The binder covered a mostly helical patch on its target, an FCD domain protein. Charged and polar side chains lay there alongside an alanine, a valine and a tryptophan, offering both salt-bridge partners and nonpolar surface.

Target sequence: MIELSAHPKPNPDIAKPMVREDLEVATAIMTYAIRKNLAGFHFSGIRIPAIIQAWVPGNDLPDVESFATEVAIFQEHLHERIVALAHNQRMVREIWSLNAKTRRFRECELRKPEAARDVLDKMAALVNALFNRNEELCSTILFQCTERHFGLLVEIASAETPTKGPRTRSHVVPRHGAHIKRR

Starting minibinder, 67 residues: MLEELRKLLGGNPEKVKRALEEFKEEFSFFLEDYGFESIEDIDEEELAEIALMSSLGREILEEFKKE

In silico complex, binder last:
Amino acid sequence: MIELSAHPKPNPDIAKPMVREDLEVATAIMTYAIRKNLAGFHFSGIRIPAIIQAWVPGNDLPDVESFATEVAIFQEHLHERIVALAHNQRMVREIWSLNAKTRRFRECELRKPEAARDVLDKMAALVNALFNRNEELCSTILFQCTERHFGLLVEIASAETPTKGPRTRSHVVPRHGAHIKRR
Amino acid sequence: MLEELRKLLGGNPEKVKRALEEFKEEFSFFLEDYGFESIEDIDEEELAEIALMSSLGREILEEFKKE
Repeated sequence: MIELSAHPKPNPDIAKPMVREDLEVATAIMTYAIRKNLAGFHFSGIRIPAIIQAWVPGNDLPDVESFATEVAIFQEHLHERIVALAHNQRMVREIWSLNAKTRRFRECELRKPEAARDVLDKMAALVNALFNRNEELCSTILFQCTERHFGLLVEIASAETPTKGPRTRSHVVPRHGAHIKRR
Repeated sequence: MLEELRKLLGGNPEKVKRALEEFKEEFSFFLEDYGFESIEDIDEEELAEIALMSSLGREILEEFKKE
């Protein structure tokens, strides 16, 4: 259960330390899970957004509103499946909480074109590294994602104040079974 | 968590029952991956919590909200 903070942060800057800490914890759990059991990773039930599947560094960036929420949701599915490699219910529950806590930041990040390009570069690279079972590259990419957020957090806190909707938007329904996504 | 789920689905107890039954079926395929030993160890209150928090559960609940 996510502990409700009924009192919003007094200004945009107070969200930075909590979001950075949350992203670092998520990265640590994912890195541990990858080290433990990357061989067991599978994309079954995860719909990879078309923007990620087709992404090559240097591609033209489409309108960020066309993909920002979809990619933010995909990150949550991916985080969850990576952490599941640890076969540890406490870690899975933690990543669910961290996904919820960071959703707004991750959507905001994806709505800034310079940041969105970096996120897409890293997501495409991570998807490929997971597919190829390249443990060291997976860990490197995850660590790089955490490091790049610091400067971006300052920029976002300075520019954005209004609250976007607190609920998740529509999601890709995870598939189950061998390889077919269903509803 | 059942109360929160009921509010999400418009106070409709039949929707809640159907949503949890569908989620339980889908979640059972991932039980071992997520570190759960038996679906029978998850009571209805905990199942509702997992449905509200997990990516799989949230997707299924969105479908039922649209009904």

The binder's second helix lay against target E80, R81, A84 and V92, its third against R93 and W96, and its fourth against E76, H77 and E80. Each mutant was built on the template, meaning the best design so far, and compared with it. All structures and binding outcomes here were predicted by computer, not measured.

## Mutant 1: Y34->F and L56->F

Binder Y34, in helix 2, hydrogen-bonded to target E80 and packed against E80, A84, V92 and W96; L56, in helix 4, had no consistent partner. The double mutant was a better predicted binder and became the template. F34 kept the packing on E80, A84 and V92, while the F56 backbone hydrogen-bonded to E80. Binder F30 lost touch with R81, and S55 lost one hydrogen bond to E80. A ring without a hydroxyl may have suited this partly nonpolar spot, but this mutant could not separate the two replacements.

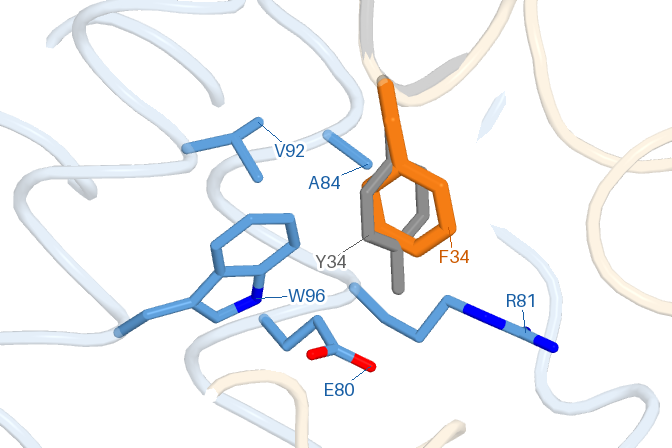
Y34->F near target E80, R81, A84, V92 and W96, with the old side chain gray, the new one orange and target residues blue. Here and below, any dashes link polar atoms that lie close in one sampled model; the discussion ignores those that don't recur across predictions.

## Mutant 2: S54->D

Binder S54, in the loop before helix 4, rested against target W96. Aspartate was predicted to be tolerated, and the template stayed. In a shifted pose, D54 hydrogen-bonded to W96, and the binder gained contacts with target Q89 and R175. Repulsion between D54 and nearby target E80 may have cancelled these gains.

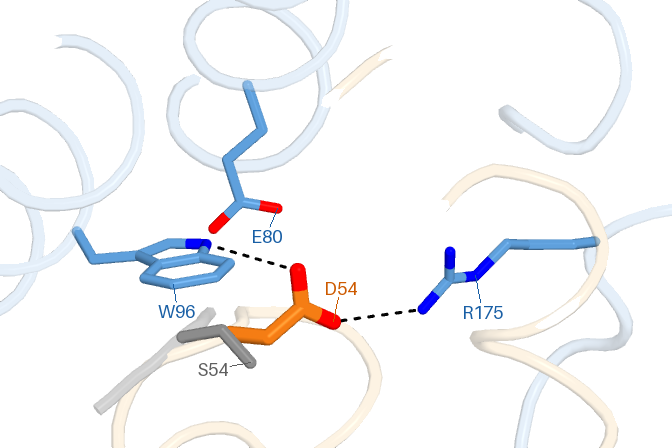
S54->D with target E80, W96 and R175, the old binder laid onto the new pose.

## Mutant 3: D33->G

Binder D33, in helix 2, only grazed target H42, A84 and H87. With glycine, the design was far less likely to bind, by the model. The pose shifted, and despite new contacts from binder F29 and F30, F34 left target E80 and A84 while F36 left Q89. Glycine's flexibility may have loosened the helix that positioned these rings.

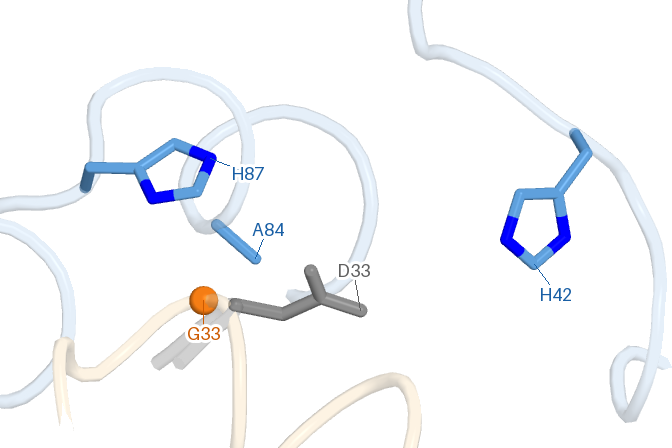
D33->G with target H42, A84 and H87.

## Mutant 4: F56->H

Binder F56 reached target E80 through a backbone hydrogen bond. Histidine was predicted to be severely damaging. The binder moved and that bond disappeared, although S55 regained one to E80. Since any of these residues could supply the same backbone group, the more polar ring probably acted indirectly, by altering how helix 4 sat.

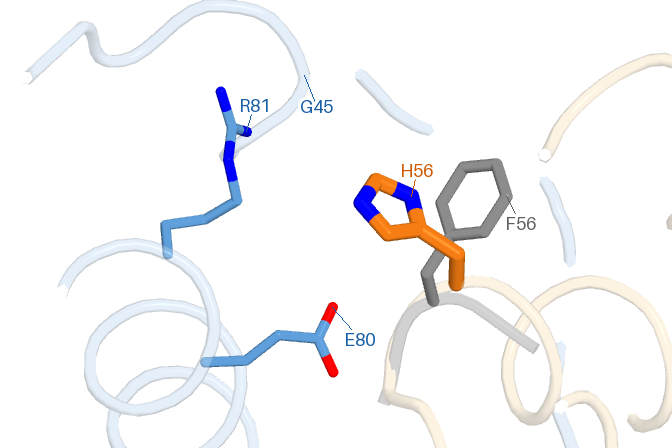
F56->H with target G45, E80 and R81, the old binder laid onto the new pose.

## Mutant 5: S55->A

Binder S55, at the start of helix 4, packed against target E76 and H77 and hydrogen-bonded to the E76 backbone, while its own backbone bonded to E80. The alanine mutant was more likely to bind, by the model, and became the template. A55 gave up the bond to E76 but kept the rest. Alanine favors helices and has no hydroxyl to strip of water, which may have outweighed the lost bond.

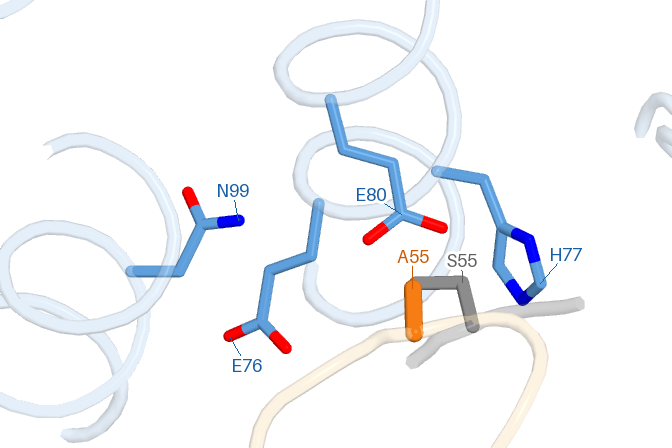
S55->A with target E76, H77, E80 and N99.

## Mutant 6: F34->Q

In the template, binder F34 lay against target E80, V92 and W96. Glutamine made a much poorer predicted binder. The model could not place this mutant reliably, so its contacts could not be interpreted. A flexible amide was presumably a poor substitute for an aromatic ring beside valine and tryptophan.

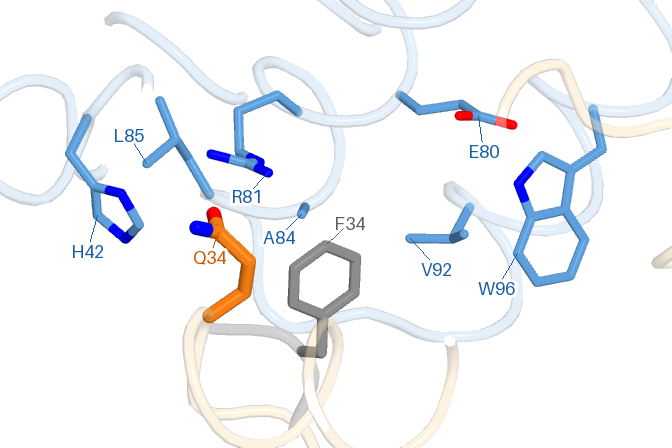
F34->Q with target H42, E80, R81, A84, L85, V92 and W96.

## Mutant 7: F56->L

This replacement restored the starting residue where binder F56 made its backbone bond to target E80. It was predicted to be advantageous and was carried forward. L56 kept that bond, while binder E32 lost one to target H87, so the contacts did not explain the gain. The result suggested that Y34->F had driven the first mutant's improvement, though position 55 had changed in between.

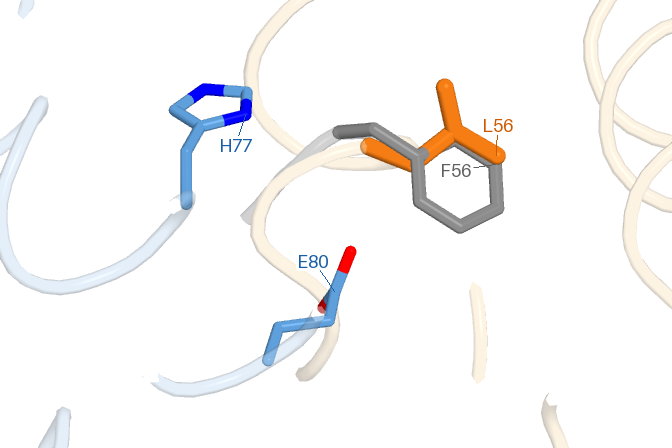
F56->L with target H77 and E80, the old binder laid onto the new pose.

## Mutant 8: E22->A

Binder E22, in helix 2, had no lasting contact with the target. The mutant was about as likely to bind, by the model, and was not kept. A22 found no partner either, and alanine probably preserved the helix.

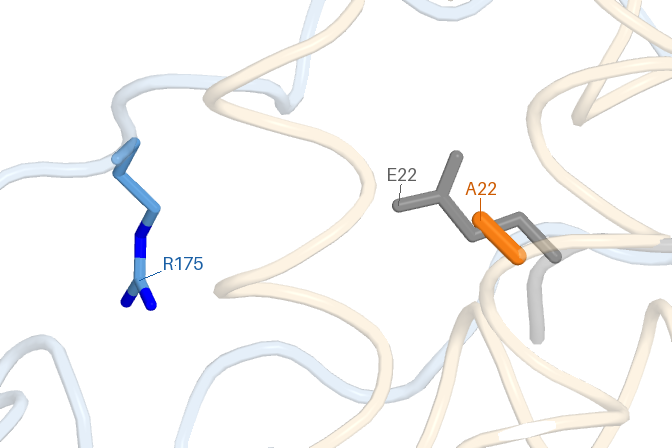
E22->A with target R175.

## Mutant 9: E63->M

Binder E63, in helix 4, also lacked a regular target partner. Methionine was predicted to be tolerated, leaving the template unchanged. M63 remained out of steady contact, so its nonpolar side chain apparently added nothing to the interface.

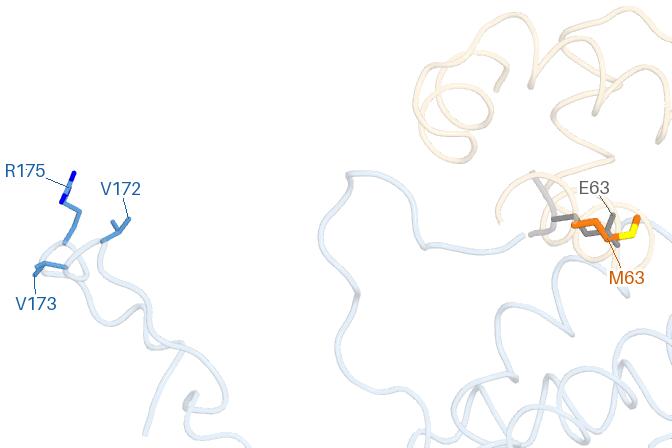
E63->M with target V172, V173 and R175.

## Mutant 10: F30->I

Binder F30, in helix 2, leaned on target R81. The isoleucine mutant was a poorer predicted binder. The pose shifted, and I30 only brushed R81. A flat aromatic face can lie along an arginine and attract its positive charge, which a short, branched side chain probably could not reproduce.

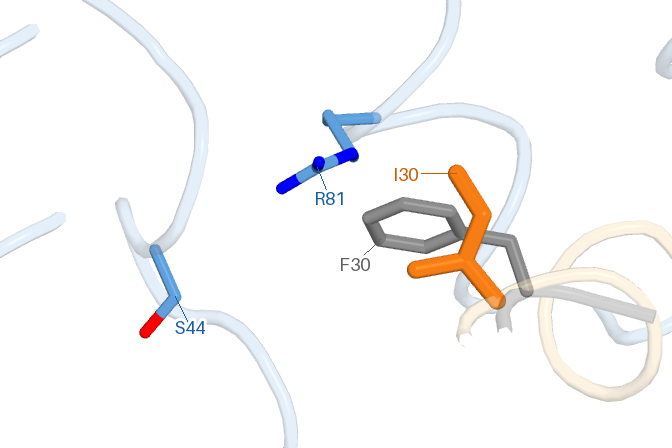
F30->I with target S44 and R81.

## Mutant 11: M53->E

Binder M53, in helix 3, packed against target W96. Glutamate gave an about equally good predicted binder, and the template stayed. E53 still lay against W96, and the backbone of binder G35 gained a hydrogen bond to target Q89. Glutamate's methylene groups may have supplied enough of methionine's packing.

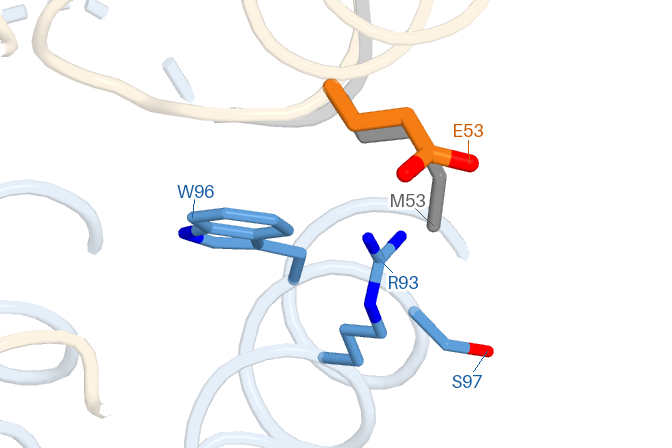
M53->E with target R93, W96 and S97.

## Mutant 12: F36->M

Binder F36, in the loop after helix 2, touched target Q89 and W96. With methionine, the design was less likely to bind, by the model. M36 touched the same two residues, so the loss of a partner was not the cause. A rigid ring may simply have fitted better than a flexible chain.

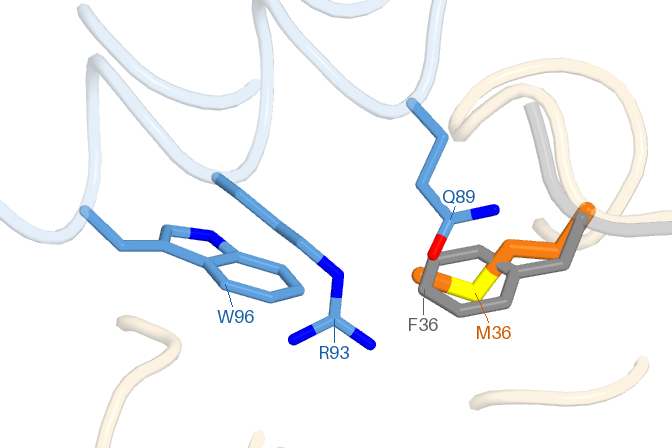
F36->M with target Q89, R93 and W96.

## Mutant 13: D33->Y

Binder D33 lay at the fringe of the interface, just reaching target A84 and H87. Tyrosine was predicted to be highly damaging. Yet Y33 packed against target H42, R81, A84 and L85 and hydrogen-bonded to the R81 backbone. More contacts did not mean better predicted binding. As glycine had also fared badly, aspartate may have helped shape the end of helix 2.

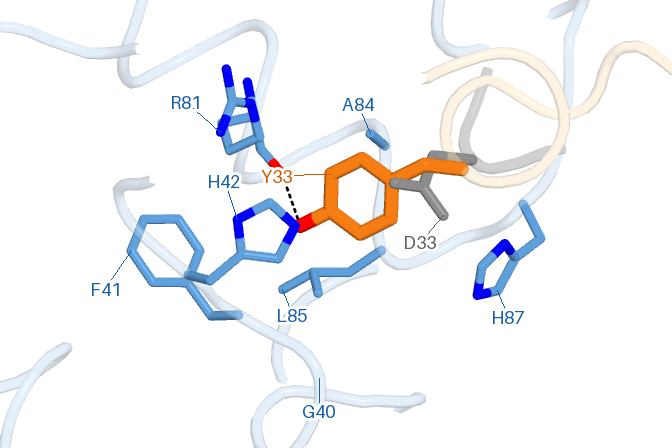
D33->Y with target G40, F41, H42, R81, A84, L85 and H87.

## Mutant 14: R58->I

Binder R58, in helix 4, formed a salt bridge with target E76 while lying near the like charge of target R103. Isoleucine made a poorer predicted binder. I58 scarcely reached either residue, although binder F27 and F36 gained packing on target W96 and R93, respectively. The salt bridge was apparently worth more than relief from the repulsion.

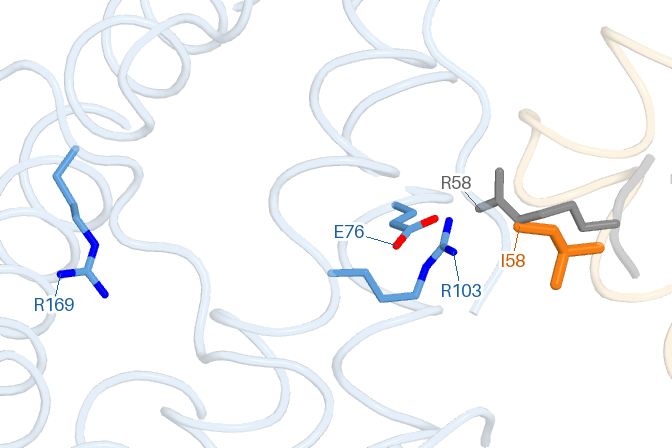
R58->I with target E76, R103 and R169.

## Mutant 15: E22->I

The template's E22 made no persistent target contact. This mutant was much less likely to bind, by the model. I22 made none either, and contacts gained elsewhere with target H87, Q89 and R93 did not explain the drop. Because alanine had been tolerated, lost charge was an unlikely cause; isoleucine's branching near the backbone may have disturbed helix 2.

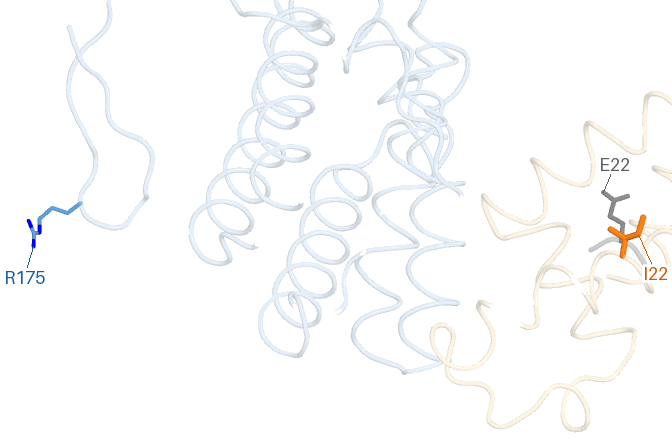
E22->I with target R175.

## Mutant 16: R58->T

Threonine put a small polar side chain where binder R58 had paired with target E76. The result was a far poorer predicted binder. In a shifted pose, T58 only skimmed target I73 and R103, and new contacts elsewhere did not compensate. Both replacements at this position removed the salt bridge, and threonine's weaker helix preference may have added to the cost.

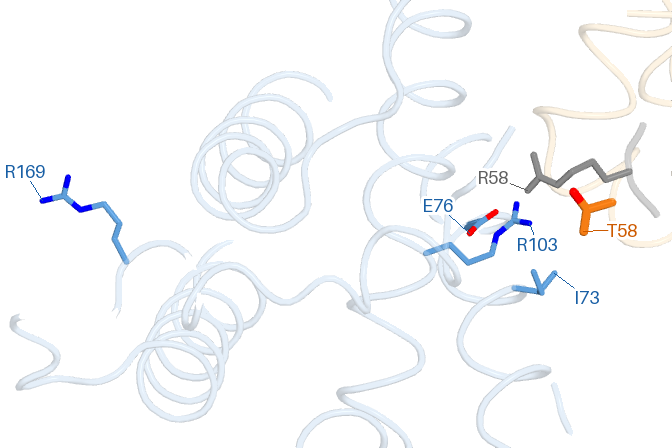
R58->T with target I73, E76, R103 and R169.

## Mutant 17: S54->N

Binder S54 sat against target W96. Asparagine was predicted to be very damaging. N54 kept that packing and hydrogen-bonded to target E80, but the binder took a different pose. Size alone could not account for this, because the similarly sized aspartate had been tolerated, and the local contacts offered no explanation.

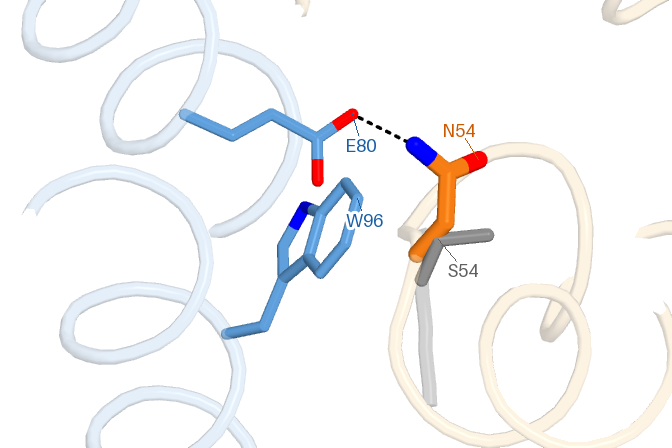
S54->N with target E80 and W96.

## Mutant 18: E46->Y

Binder E46, in helix 3, formed a salt bridge with target R93. Tyrosine left the design far less likely to bind, by the model. Y46 packed against R93 and hydrogen-bonded to it, and the shifted pose brought binder F34 to target R81 and Q89. These neutral contacts apparently could not replace the charge pair.

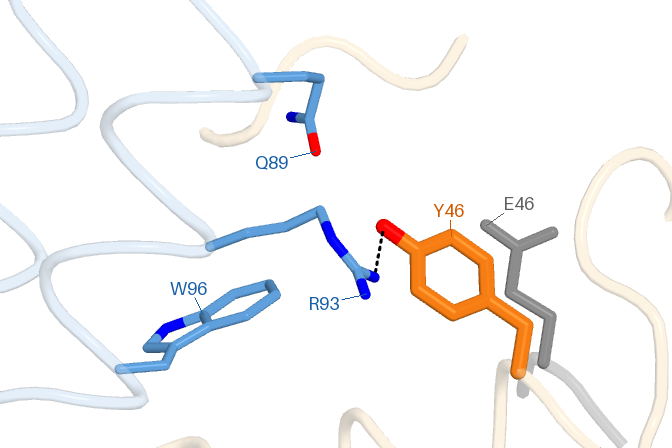
E46->Y with target Q89, R93 and W96.

## The best design

Mutant 7 was the best overall, differing from the start only by Y34->F and S55->A. It was a far better predicted binder than the starting design, and its interface was modelled with confidence.

Final sequence: MLEELRKLLGGNPEKVKRALEEFKEEFSFFLEDFGFESIEDIDEEELAEIALMSALGREILEEFKKE

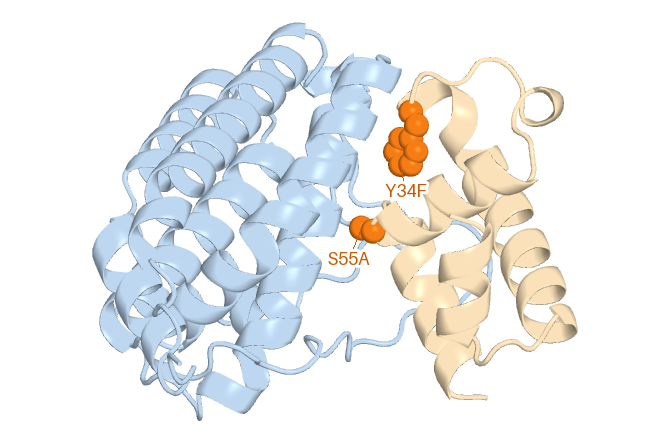
The final complex, with the target pale blue, the binder pale orange and the side chains that differ from the start as orange spheres.

## What the target wanted

The predictions favored aromatic rings at three binder positions: F34 against target E80, A84, V92 and W96, F30 against R81, and F36 against Q89 and W96. Binder I50, M53 and S54 also covered W96, with glutamate tolerated at 53 and aspartate at 54. At the start of helix 4, the model preferred a small alanine at 55, against target E76 and H77, and leucine at 56, with both backbones bonding to E80.

Complementary charges completed the predicted interface: binder E46 and the untested E49 paired with target R93, and binder R58 with target E76. The predictions argued against neutral residues at 46 or 58, nonaromatic ones at 30, 34 or 36, histidine at 56 and asparagine at 54. They also favored keeping D33 and avoiding isoleucine at 22, even though those positions had little or no contact with the target.